# Antibody variants against a DUF1659 protein

The target is a DUF1659 domain-containing protein from Peptococcus simiae.

Target sequence: MALTLKSKRLRVAMNVGEDAKGKKRIRSRSFANINFDANESQLHSACTAVASLLTGSPDEFSLVTENVLTAG

Starting antibody Fv, numbered sequentially along each chain: VH: QVQLQESGPGLVKPSQTLSLTCTVSGYSITSGYMWNWIRQHPGKGLEWIGYINDDGDIDYNPSLKSRVTISRDTSKNQFSLKLSSVTAADTAVYYCARLMGYEAYWGQGTLVTVSS VL: DVVMTQSPLSLPVTLGQPASISCRSSQSLVINGALYFLEWFQQRPGQSPRLLIYGISNRASGVPDRFSGSGSGTDFTLKISRVEAEDVGVYYCYQGLLEPQTFGQGTKLEIK

All structures and binding effects described here come from computer prediction, not from experiments.

## Variant 1

Does the variant with heavy-chain M34D/N53S and light-chain Y36S outperform the starting design at binding?

Prediction: No, it underperforms. Heavy-chain Asp34 forms a salt bridge with target Arg29, where methionine only rested against it. However, heavy-chain Ser53 drops a hydrogen bond to the target's Ser28 backbone, and light-chain Ser36 loses tyrosine's packing and hydrogen bond with target Asn35. No single mutation can be blamed, and the starting antibody remains the working design.

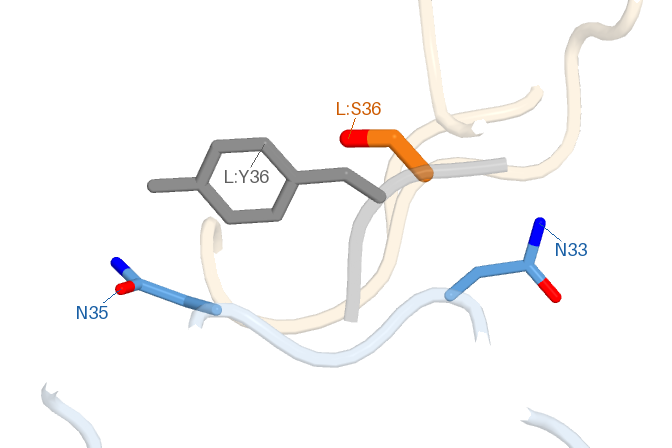
Light-chain Y36S is shown near target Asn33 and Asn35, with the old side chain gray, the new one orange and target residues blue. Each close-up shows one of several predicted models, with close polar atoms joined by dashes; the text goes by what most predictions agree on, which may be fewer bonds.

## Variant 2

After heavy-chain M34E/D55E/I58T, does the antibody attach to the target better than before?

Prediction: Yes, it attaches better. Heavy-chain Glu34 in CDR-H1 turns methionine's contact with target Arg29 into a salt bridge. In CDR-H2, Glu55 retains aspartate's bonds to target Arg11 and Ser28, while Thr58 keeps a backbone hydrogen bond to target Arg27. Added negative charge plausibly suits these arginine-rich strands, though the mutations are not tested singly. All three enter the working design.

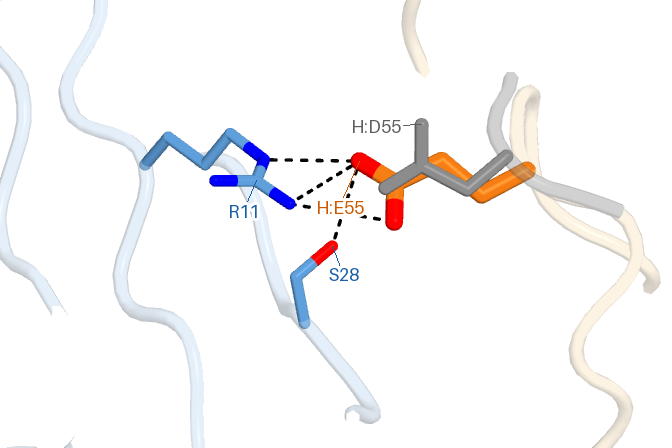
Heavy-chain D55E is shown with target Arg11 and Ser28.

## Variant 3

Is binding gained or reduced with heavy-chain E55F and light-chain L35T?

Prediction: Reduced. Heavy-chain Phe55 lies against target Arg11 and Ser28 but cannot make glutamate's salt bridge or hydrogen bond. Light-chain Leu35 in CDR-L1 nestles among target Leu10, Ile34 and Ala46, which the smaller, more polar threonine only grazes. Either loss could matter, and neither mutation is kept.

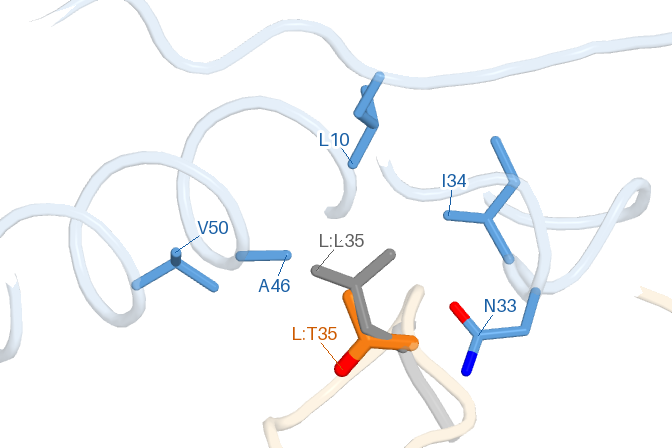
Light-chain L35T is shown with target Leu10, Asn33, Ile34, Ala46 and Val50.

## Variant 4

Is heavy-chain E34D/E55D a gain, a loss or neutral for binding?

Prediction: A loss. Heavy-chain Asp34 still pairs with target Arg29, and Asp55 with target Arg11 and Ser28, so the contacts do not explain the result. Glutamate's extra carbon may allow better geometry at one or both positions. The working design keeps its glutamates.

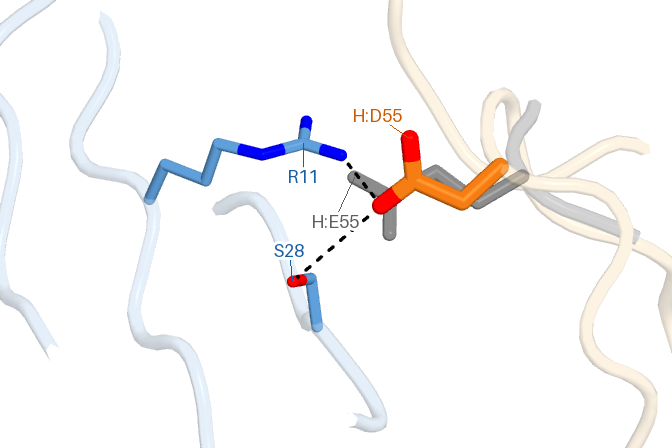
Heavy-chain E55D is shown with target Arg11 and Ser28.

## Variant 5

Does the light-chain G33V/G96S variant outperform the working design at binding?

Prediction: No, they perform alike. Light-chain positions 33 and 96 keep their backbone hydrogen bonds to target Asn35 and Arg29, respectively, and Val33 adds contact with target Gln42. Bonding through the backbone may explain why both accept these modest side chains. The glycines stay.

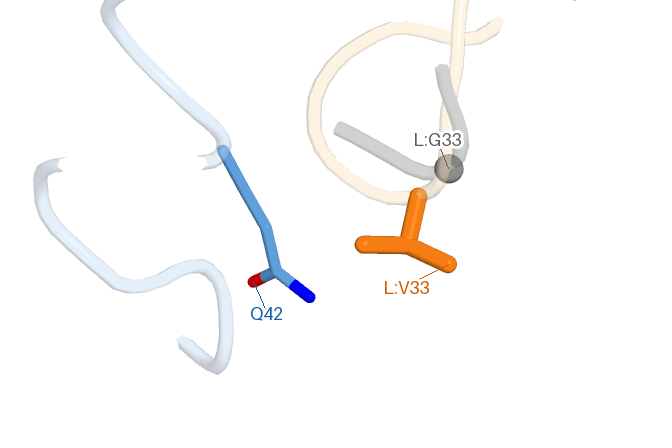
Light-chain G33V is shown with target Gln42.

## Variant 6

With heavy-chain Y51S and light-chain I31V/L98F, does the antibody attach better?

Prediction: No, it attaches less well. Heavy-chain Ser51 loses tyrosine's faint contact with target Arg29. On the target helix, light-chain Val31 keeps Val50 but trades Ala46 for Ala49 and Leu53, while light-chain Phe98 meets target Leu53 as leucine did. Hydrogen bonds to the target's Ser28 and Ser45 backbones also disappear, suggesting a shifted fit. The variant is set aside.

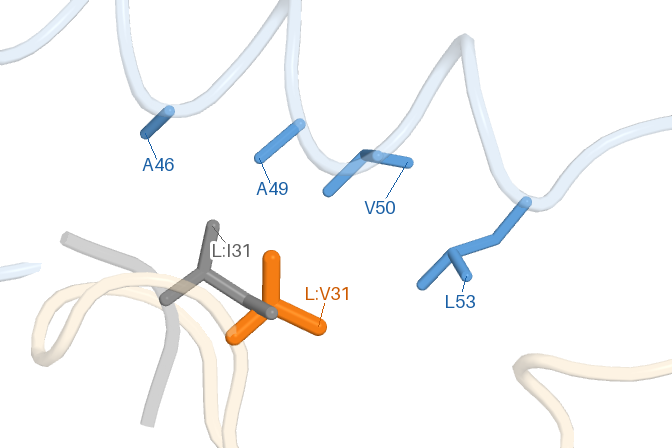
Light-chain I31V is shown with target Ala46, Ala49, Val50 and Leu53.

## Variant 7

Does light-chain N32D strengthen or weaken binding?

Prediction: Neither; it is about unchanged. Like asparagine, light-chain Asp32 hydrogen-bonds to target Ser45 and touches target Ala46. Lacking an amide donor, it gives up the bond to Ser45's backbone, which appears dispensable. The working design retains asparagine.

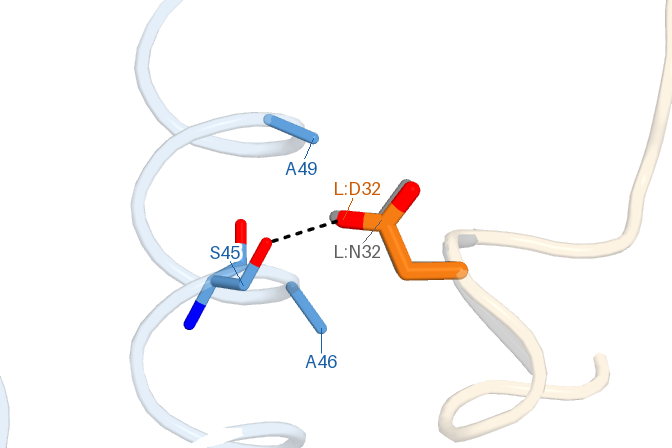
Light-chain N32D is shown with target Ser45, Ala46 and Ala49.

## Variant 8

For binding, does heavy-chain D57E with light-chain E99Q count as gain, loss or neutral?

Prediction: Neutral. Heavy-chain Glu57 stays against target Arg27 and gains a hydrogen bond to the target's Ser28 backbone as heavy-chain Asn53 loses one. Uncharged light-chain Gln99 forfeits the salt bridge to target Arg29. That bridge may be expendable with heavy-chain Glu34 present, or the changes may offset each other. Neither is kept.

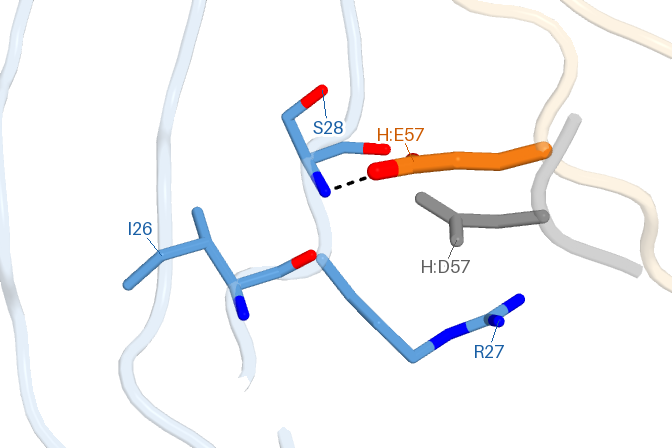
Heavy-chain D57E is shown with target Ile26, Arg27 and Ser28.

## Variant 9

Does the light-chain A34G/Y36F/Q101G variant outperform the working design at binding?

Prediction: No, it underperforms. Light-chain Gly34 loses alanine's backbone pairing with target Asn35, and Phe36 loses tyrosine's hydrogen bonds to target Asn33 and Asn35. Light-chain Gly101 gives up only a marginal contact with target Arg29. Glycine's flexibility and the missing hydroxyl may loosen CDR-L1 from the target loop. The working design stands.

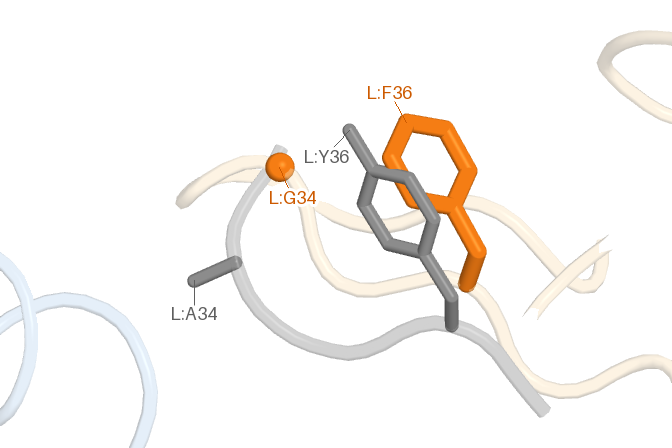
Light-chain A34G/Y36F is shown with the old binder overlaid on the new pose and no target residue near enough to draw.

## Variant 10

After heavy-chain M100G and light-chain L98Q, does the antibody attach better than before?

Prediction: Yes, it attaches better. Heavy-chain Gly100 in CDR-H3 gives up methionine's contact with target Phe31 and only brushes target Ala32 and Asn33. Light-chain Gln98 in CDR-L3 rests against target Leu53, as leucine did. The contacts offer no clear explanation, although removing methionine might ease crowding. Both mutations join the working design.

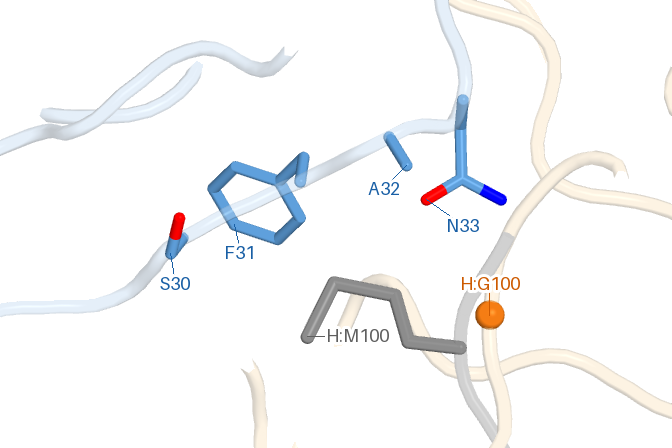
Heavy-chain M100G is shown with target Ser30, Phe31, Ala32 and Asn33.

## Variant 11

Is binding gained or reduced with heavy-chain Y102L and light-chain E99D?

Prediction: Reduced. Heavy-chain Tyr102 spans target Ser7 and Phe36, whereas leucine reaches only Phe36. Light-chain Asp99 keeps the salt bridge to target Arg29 but makes less contact with it. Both side chains are shorter, so lost coverage is a plausible cause. Neither is adopted.

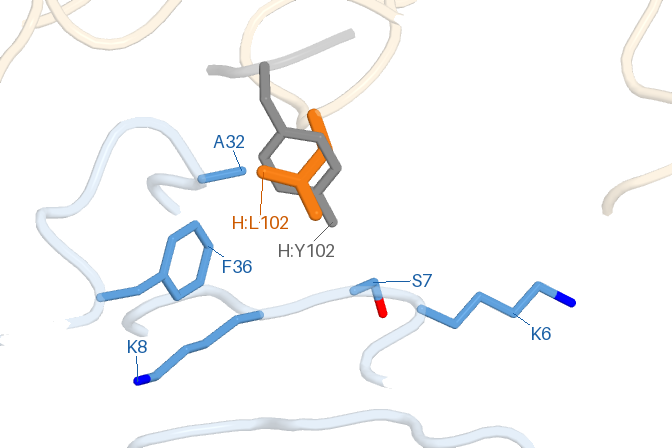
Heavy-chain Y102L is shown with target Lys6, Ser7, Lys8, Ala32 and Phe36.

## Variant 12

Is heavy-chain S31Y with light-chain I31V/Q98F a binding gain, a loss or neutral?

Prediction: Neutral. Heavy-chain Tyr31 preserves the backbone hydrogen bond to target Arg9. Light-chain Val31 still meets target Ala46 and Val50, and Phe98 still meets target Leu53. Both light-chain residues also appear in variant 6, whose loss may therefore reflect heavy-chain Y51S or the different background. The working design is unchanged.

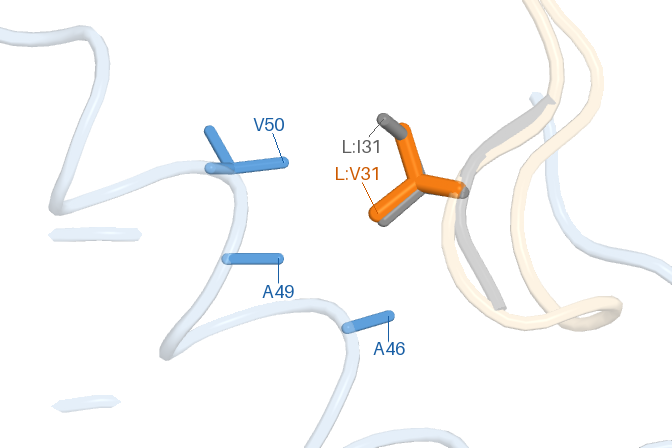
Light-chain I31V is shown with target Ala46, Ala49 and Val50.

## Variant 13

Does the variant with heavy-chain E34S and light-chain G96W outperform the working design at binding?

Prediction: No, it underperforms by a wide margin. Heavy-chain Ser34 loses the salt bridge to target Arg29. Light-chain Trp96 keeps its backbone bond to that arginine and presses against target Phe31 and Asn33, while light-chain Tyr36 loses its backbone pairing with Asn33. Lost charge, added bulk or both may be responsible. Neither mutation is kept.

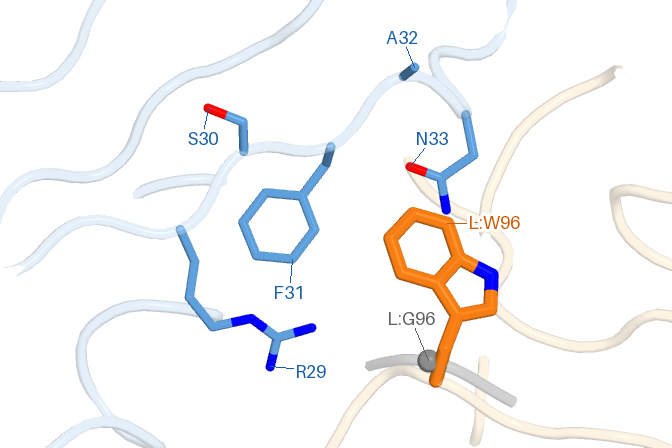
Light-chain G96W is shown with target Arg29, Ser30, Phe31, Ala32 and Asn33.

## Variant 14

After heavy-chain N53S, does the antibody attach better than before?

Prediction: Yes, it attaches better. Heavy-chain Ser53 loses asparagine's hydrogen bond to the target's Ser28 backbone and makes no lasting contact itself. However, heavy-chain Tyr33 and Glu34 gain hydrogen bonds to target Ser30, so the smaller residue may let CDR-H1 settle closer. Variant 1 includes this mutation too, but with different companions that may mask its effect. Ser53 enters the working design.

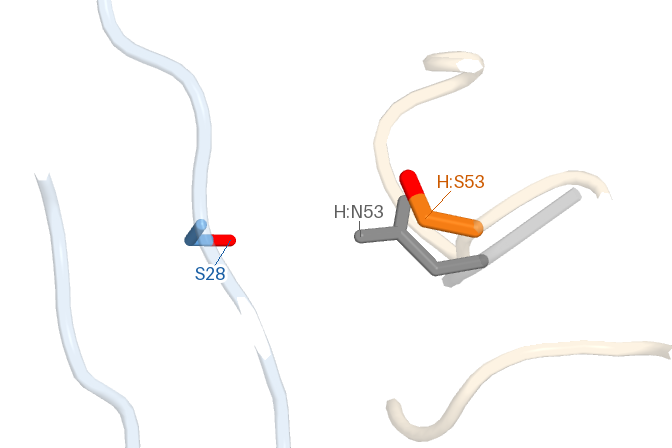
Heavy-chain N53S is shown with target Ser28.

## Variant 15

Is binding gained or reduced with heavy-chain D54E and light-chain G33P/Y36S?

Prediction: Neither; it is about unchanged. Heavy-chain Glu54 reaches target Arg11 for a salt bridge and touches target Ser28, where aspartate only skimmed target Ser30. Light-chain Pro33 and Ser36 lose backbone hydrogen bonds to target Asn35 and Asn33, respectively. These effects may cancel, and none of the mutations is kept.

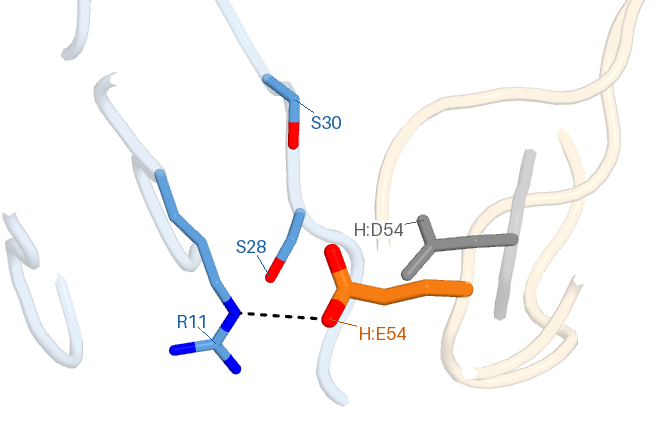
Heavy-chain D54E is shown with target Arg11, Ser28 and Ser30.

## The final design and the target's preferences

The best design overall is variant 14, carrying heavy-chain M34E/N53S/D55E/I58T/M100G and light-chain L98Q. It is predicted to bind far better than the starting antibody, with a confidently modelled interface.

Final sequence: VH: QVQLQESGPGLVKPSQTLSLTCTVSGYSITSGYEWNWIRQHPGKGLEWIGYISDEGDTDYNPSLKSRVTISRDTSKNQFSLKLSSVTAADTAVYYCARLGGYEAYWGQGTLVTVSS VL: DVVMTQSPLSLPVTLGQPASISCRSSQSLVINGALYFLEWFQQRPGQSPRLLIYGISNRASGVPDRFSGSGSGTDFTLKISRVEAEDVGVYYCYQGLQEPQTFGQGTKLEIK

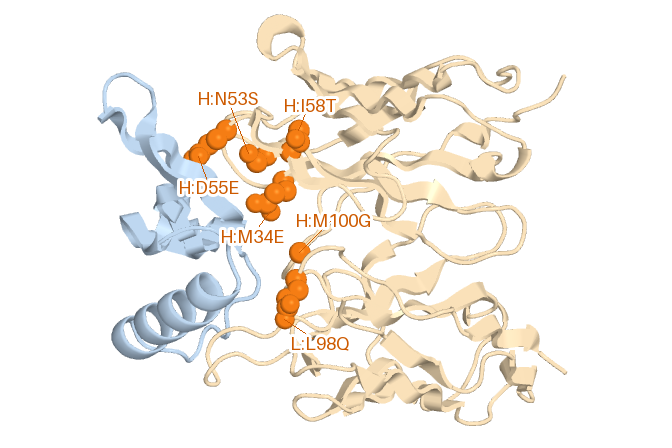
The final complex is shown with the target pale blue, the binder pale orange and side chains that differ from the start as orange spheres.

The predictions favor acidic side chains facing the target's arginine-rich strands, especially glutamates at heavy-chain 34 and 55 for target Arg29 and Arg11. Heavy-chain Asp57 and light-chain Glu99 add salt bridges to target Arg27 and Arg29. Nearby, the favored residues are small: serine at heavy-chain 53 and, with less certain credit, glycine at heavy-chain 100. Heavy-chain Tyr102 supplies aromatic contact with the target's Phe36 region.

On the light chain, the predictions favor hydrophobic Leu35 against target Leu10, Ile34 and Ala46, and isoleucine or valine at position 31 against the target helix. Light-chain residues 33, 34 and 36 hold target Asn33 and Asn35 largely through backbone hydrogen bonds, while light-chain 98 tolerates polar or aromatic side chains.

The changes to avoid, judging from combined mutations, are shortening or neutralizing the two heavy-chain glutamates, shrinking light-chain Leu35 or heavy-chain Tyr102, loosening CDR-L1 without compensation, and placing a bulky residue at light-chain 96.